# A minibinder at the histidine edge of a VOC family protein

A histidine sits on a strand of our target, a VOC family protein from Actinomycetota, beside a proline-bearing loop and a nonpolar patch between helices. A 70-residue minibinder meets this surface with its first helix and a loop near its C-terminus.

Target: MELRIVRHTTRFDAACRFYGDVLGWPVTREWPAGDGQGRGRIFGYGDTARVELIEHTRQAEVSGLFLSVEHPDVATLHDTFAAAGVPILRGLADQPWGHRNLAVHDPTGLEVVFFQPL

Starting binder: GRERSKARLIAEFAEAQVDALFKDDPEAAERYERALRENADDPEAVRRILREMNEDLRERGYEGEYFLVD

Every structure and binding effect here is computed, and none is measured. Each round mutates the baseline, meaning the best binder so far.

## The rim of the site

Q: Assume round 1 changes glycine 64 to aspartate. Is binding predicted to drop?

A: Yes, it is predicted to drop. Gly64, in the binder's loop, only grazes the target's Ile88 and Leu89, and the mutant has no reliable pose. A negative charge may sit poorly beside those nonpolar side chains.

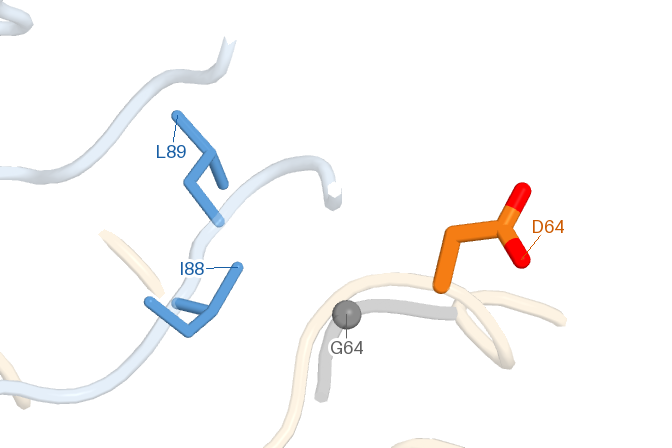
Glycine 64 to aspartate near the target's Ile88 and Leu89, with the old residue gray, the new one orange and target residues blue. The close-ups each come from a single predicted structure, whose polar contacts are dashed; the text goes by what most predictions agree on, which may be fewer bonds.

Q: Do lysine 6 to methionine and leucine 9 to lysine, in round 2, push affinity up or down?

A: Far down, in the prediction. On the binder's first helix, Lys6 brushes the target's Ala83 and Leu9 rests against its Arg17. The mutant cannot be placed with confidence. Lysine beside arginine could be repulsive, though either mutation may be responsible.

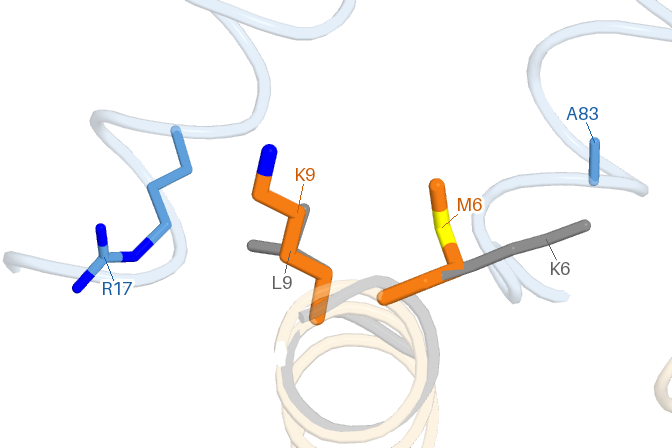
Lysine 6 to methionine and leucine 9 to lysine, laid onto the baseline pose by the target's Arg17 and Ala83.

Q: Is binding better after round 3's glutamate 12 to asparagine and glutamate 63 to glutamine?

A: No, it is predicted to be much worse. The binder's Glu12 lies against the target's Ala14 and forms a salt bridge with its Arg17, while Glu63 hardly reaches the target's Leu89. No dependable pose remains. Neutral asparagine cannot keep that bridge, which may be part of the cost.

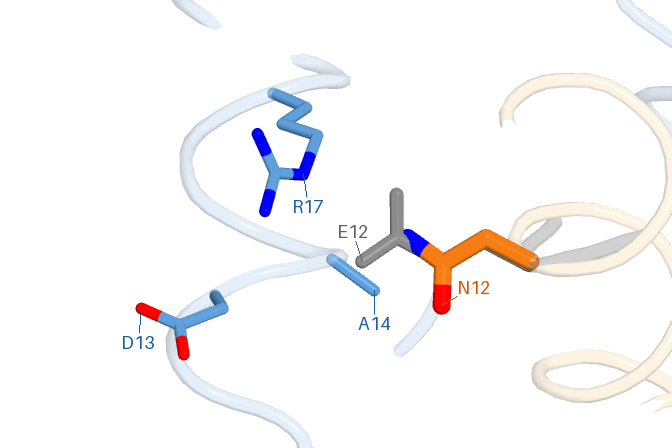
Glutamate 12 to asparagine, laid onto the baseline pose by the target's Asp13, Ala14 and Arg17.

## The nonpolar patch

Q: How is binding affected in round 4 by phenylalanine 13 to glycine and glutamate 65 to leucine?

A: Very negatively, the model says. The binder's Phe13 covers the target's Arg17, Phe18, Val22, Ala84, Val86 and Pro107. Its Glu65 hydrogen-bonds to the target's His78 and, backbone to backbone, to Ile88. Glycine offers no side chain and leucine no polar tip, so both could contribute to the loss of a credible pose.

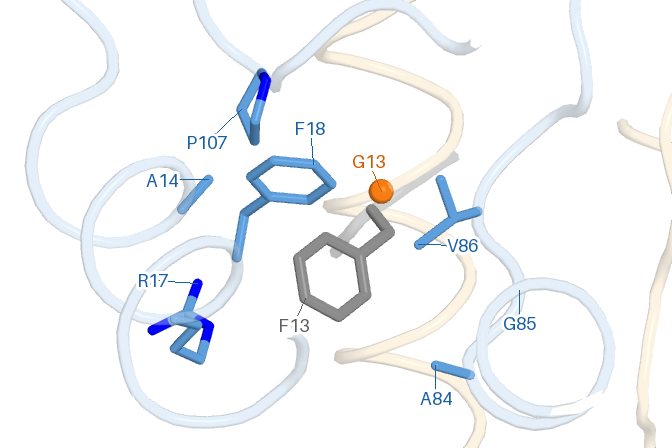
Phenylalanine 13 to glycine, with the target's Phe18, Ala84, Val86 and Pro107.

Q: Could round 5's phenylalanine 13 to leucine give the binder a tighter hold?

A: Yes, a tighter hold is predicted. Leu13 trades the ring's broad contacts for packing against the target's Ala14 and Ala84, and the binder's Phe67 now reaches the target's Gly85. A smaller hydrophobic side chain may let the helix seat better. Leu13 joins the baseline.

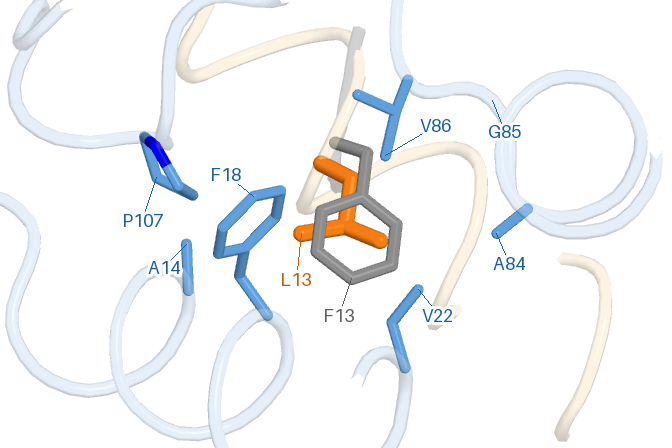
Phenylalanine 13 to leucine, with the target's Ala14, Phe18, Ala84 and Val86.

## Around His105 and the Ala83–Pro87 stretch

Q: Assume round 6 introduces glutamine 17 to methionine and aspartate 19 to threonine. Is binding predicted to drop?

A: Yes, steeply, with no trustworthy pose. The binder's Gln17 leans on the target's Pro87 and His105 and hydrogen-bonds to the His105 backbone, while Asp19 skims the target's Arg11. Methionine cannot donate that bond and threonine removes a charge near the arginine, so both are suspects.

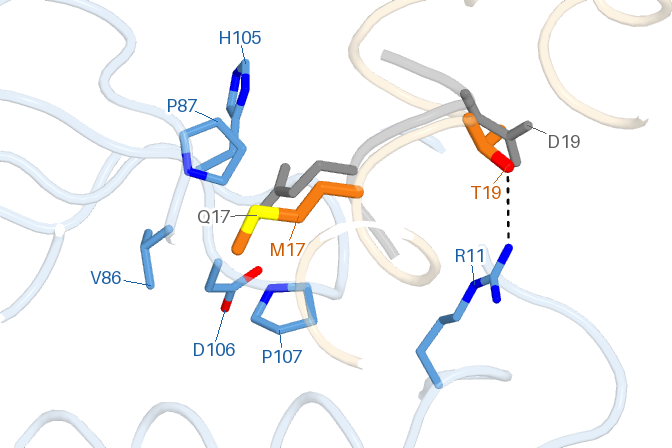
Glutamine 17 to methionine and aspartate 19 to threonine, with the target's Arg11, Pro87 and His105.

Q: In round 7, do glutamate 65 to arginine and phenylalanine 67 to tryptophan move affinity up or down?

A: Predicted affinity goes sharply down. In the binder's loop, Glu65 bonds to the target's His78 and Ile88, and Phe67 lies on its Gly85 and Pro87. The mutant's placement is uncertain. Reversed charge, extra bulk or both may unsettle the loop.

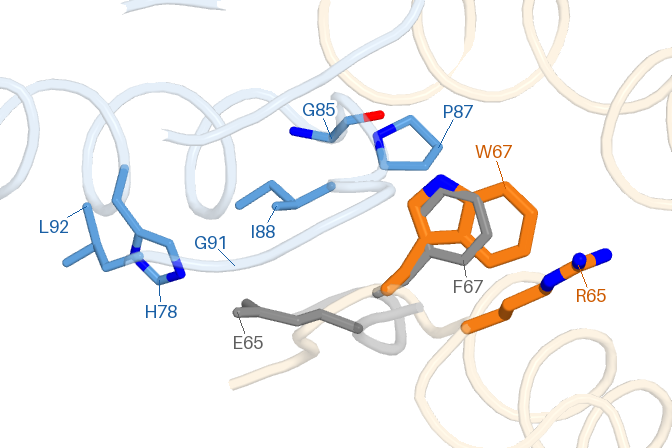
Glutamate 65 to arginine and phenylalanine 67 to tryptophan, laid onto the baseline pose by the target's His78, Gly85, Pro87 and Ile88.

Q: Is binding better after isoleucine 10 to threonine, in round 8?

A: No, the computed result is far worse. The binder's Ile10 packs against the target's Ala84, and with threonine no convincing pose emerges. In this baseline, the smaller, more polar side chain apparently fails to replace that contact.

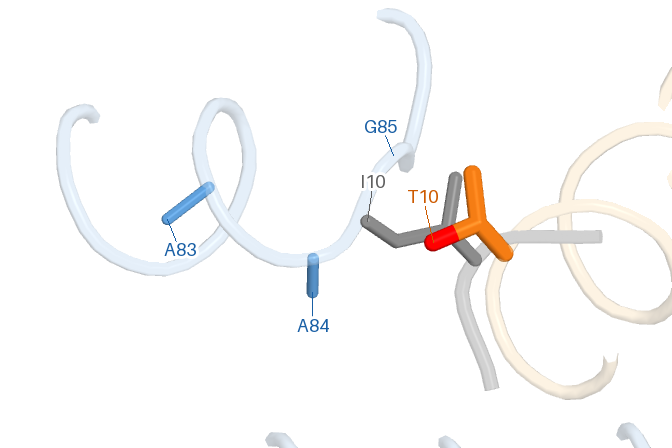
Isoleucine 10 to threonine beside the target's Ala83, Ala84 and Gly85.

Q: How does alanine 20 to tyrosine affect binding in round 9?

A: Very negatively, by prediction. The binder's Ala20 sits against the target's His105, and the tyrosine version finds no settled pose. There may be too little room for a ring.

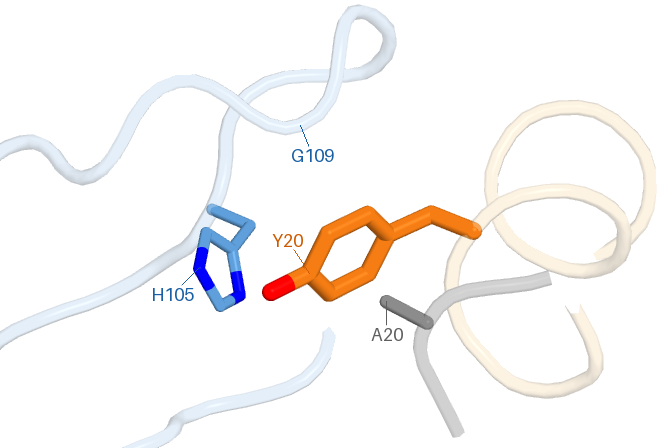
Alanine 20 to tyrosine beside the target's His105 and Gly109.

Q: Could round 10's isoleucine 10 to threonine and glutamine 17 to tyrosine tighten the hold?

A: Yes, the modelled hold is tighter, and both enter the baseline. The binder's Thr10 keeps the target's Ala84 contact and adds a hydrogen bond to the Ala83 backbone. Tyr17 retains glutamine's bond to the target's His105 backbone and spreads across Val86, Pro87, His105, Asp106 and Pro107.

The binder's Glu65 now meets the target's Pro87, Leu89 and His105, while Leu9 eases off the target's Arg17, and Glu15 and Ala16 lose their contacts with its Arg11. Since threonine alone fares badly, the tyrosine probably drives the gain or makes the threonine useful, though it is never tested alone.

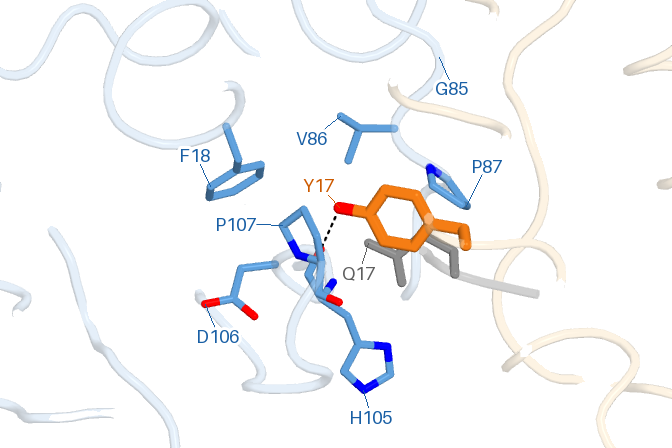
Glutamine 17 to tyrosine, with the target's Val86, Pro87, His105, Asp106 and Pro107.

## Along the first helix

Q: Assume round 11 brings leucine 13 to tyrosine and tyrosine 17 to asparagine. Is binding predicted to drop?

A: Yes, heavily, and the pose becomes unreliable. The binder's Leu13 nestles among the target's Ala14, Ala84 and Val86, where tyrosine may be too large or polar. Asparagine is probably too short to span the target's Pro87 and His105 as the binder's Tyr17 does.

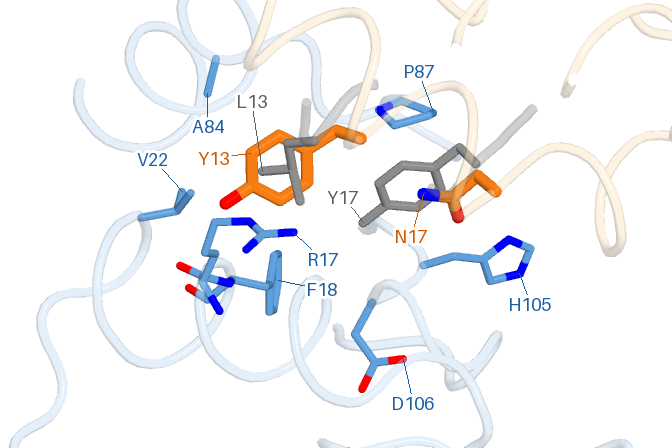
Leucine 13 to tyrosine and tyrosine 17 to asparagine, with the target's Phe18, Ala84, Pro87 and His105.

Q: Which way do round 12's glutamate 12 to tryptophan and tyrosine 66 to isoleucine push affinity?

A: A long way down, as computed, with no clear pose. The binder's Glu12 now only brushes the target's Arg17, and Tyr66 bonds to its Ile88 through the backbone, which isoleucine could also do. These contacts do not explain the drop.

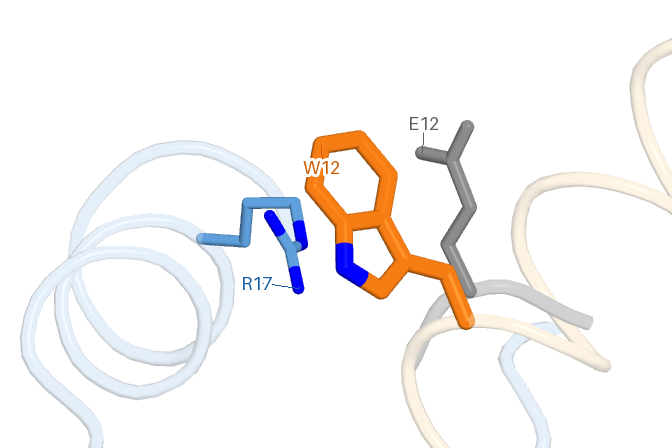
Glutamate 12 to tryptophan beside the target's Arg17.

Q: Is binding better in round 13, after threonine 10 to tyrosine and tyrosine 17 to asparagine?

A: No, it is expected to be much worse, and no firm pose is found. A ring at binder position 10 is unlikely to mimic threonine's short reach to the target's Ala83 backbone. Asparagine again removes the ring that covers the target's Pro87 and His105, but its share of the loss is unknown.

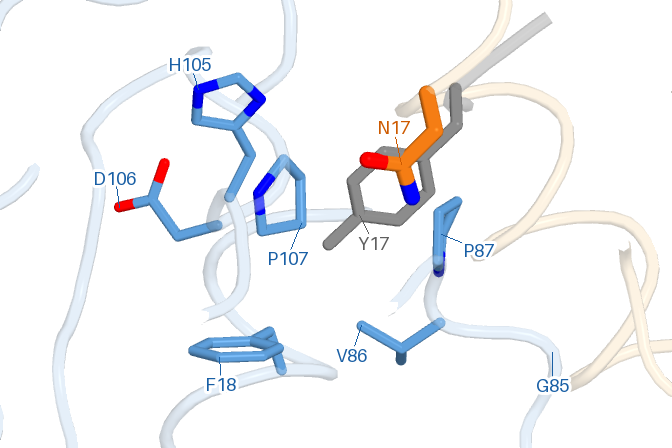
Tyrosine 17 to asparagine, with the target's Val86, Pro87, His105 and Pro107.

Q: How is binding affected by round 14's threonine 10 to serine and tyrosine 66 to phenylalanine?

A: The predicted effect is strongly negative. The binder's Phe66 keeps the backbone bond to the target's Ile88, but Ser10 leaves Ala83 and Ala84 and merely grazes the target's Arg17. The binder's Leu13 loses the target's Ala84 and Val86, and Glu12 nears the like-charged target Asp13. Threonine's methyl may help seat the helix, although Phe66 could also matter.

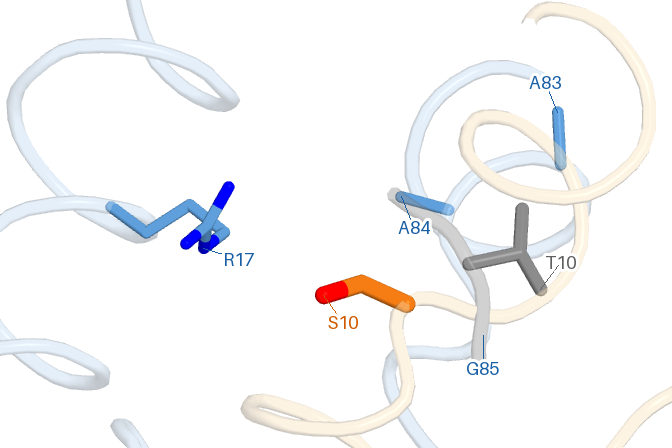
Threonine 10 to serine, with the target's Arg17, Ala83 and Ala84.

## The loop beside Ile88

Q: Could alanine 14 to glutamine and glutamate 65 to isoleucine give a tighter hold in round 15?

A: No, a much looser one is predicted. The binder's Gln14 touches the target's Gly85 as alanine does. Ile65 keeps the target's Leu89 but gives up Pro87 and the hydrogen bond to His105, and the binder's Phe67 slips off Gly85. The missing bond is a plausible cause, though not an isolated one.

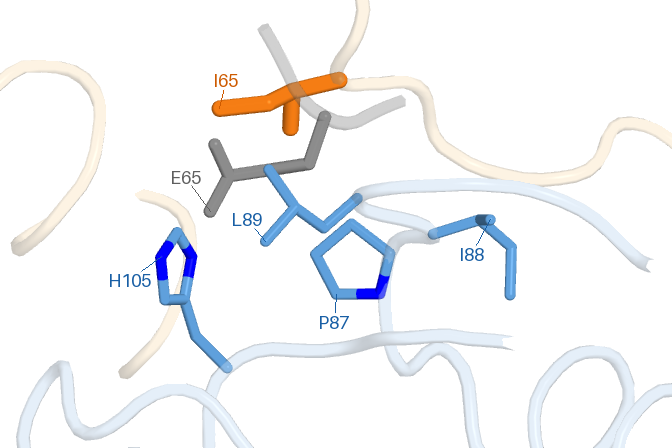
Glutamate 65 to isoleucine, with the target's Pro87, Ile88, Leu89 and His105.

Q: Assume round 16 changes leucine 9 to lysine and leucine 68 to proline. Is binding predicted to drop?

A: Yes, by a lot, leaving no secure pose. The binder's Leu9 skims the target's Arg17 and Ala84, and Leu68 lies against its His78, Ala82 and Ile88. Lysine again brings positive charge near arginine, and proline may constrain the loop unfavorably.

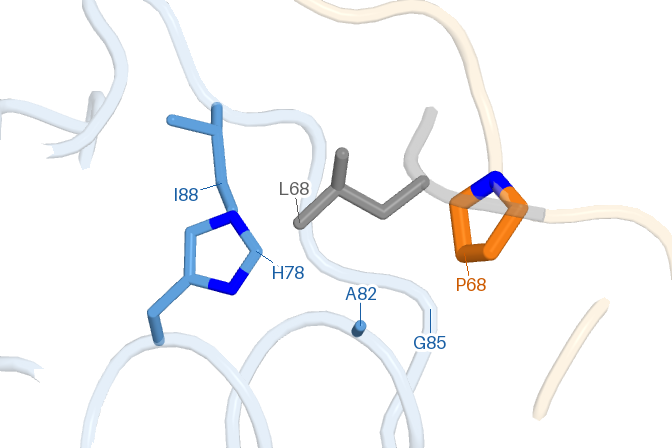
Leucine 68 to proline, with the target's His78, Ala82, Gly85 and Ile88.

Q: Do round 17's glycine 64 to asparagine and leucine 68 to glycine send affinity up or down?

A: Far up, in the prediction, and both are kept. The binder's Asn64 lightly touches the target's Ile88 and Leu89, where glycine has no steady contact. Gly68 gives up leucine's packing and just grazes the target's Ala82. The contacts don't account for the gain; the loop may settle differently, and neither mutation can be credited alone.

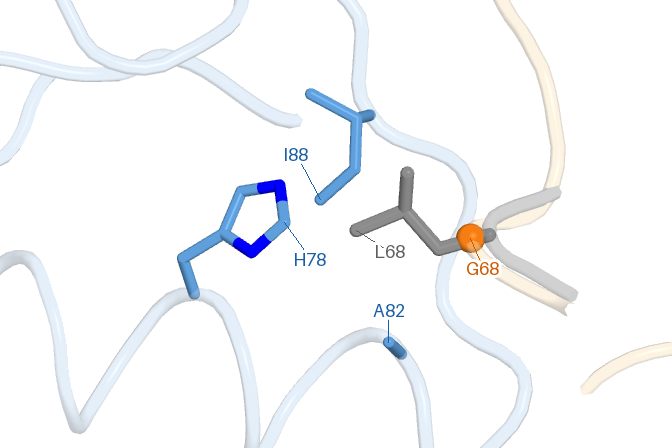
Leucine 68 to glycine, with the target's His78, Ala82 and Ile88.

## What this target wants

The best design overall carries Thr10, Leu13, Tyr17, Asn64 and Gly68. It is predicted to bind far better than the start, with a confidently modelled interface.

Final binder: GRERSKARLTAELAEAYVDALFKDDPEAAERYERALRENADDPEAVRRILREMNEDLRERGYENEYFGVD

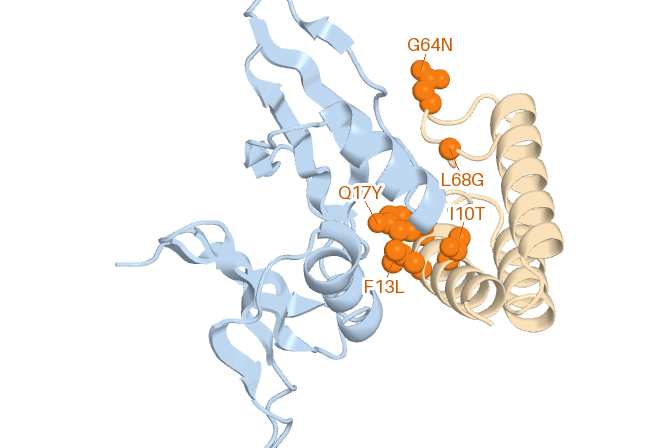
The final complex, with the target pale blue, the binder pale orange and side chains that differ from the start as orange spheres.

On the binder's helix, the predictions favor leucine at 13 for the target's Ala14, Ala84 and Val86, and tyrosine at 17 to cover Pro87 through to the neighboring His105 and bond to its backbone. Threonine at 10 suits the target's Ala83 backbone, but is favored only alongside that tyrosine. Position 20 does better with alanine than with a ring, and the binder's acidic Glu12 and Asp19 pair with the target's Arg17 and Arg11.

In the binder's loop, they favor glutamate at 65 for the target's His105, a backbone bond from 66 to its Ile88, phenylalanine at 67 over its Gly85 and Pro87, and Asn64 together with Gly68.

They argue against aspartate at binder position 64 and tyrosine at 20. Lysine at 9, asparagine at 17 and replacing Glu65 also look best avoided, though those are only tried in pairs.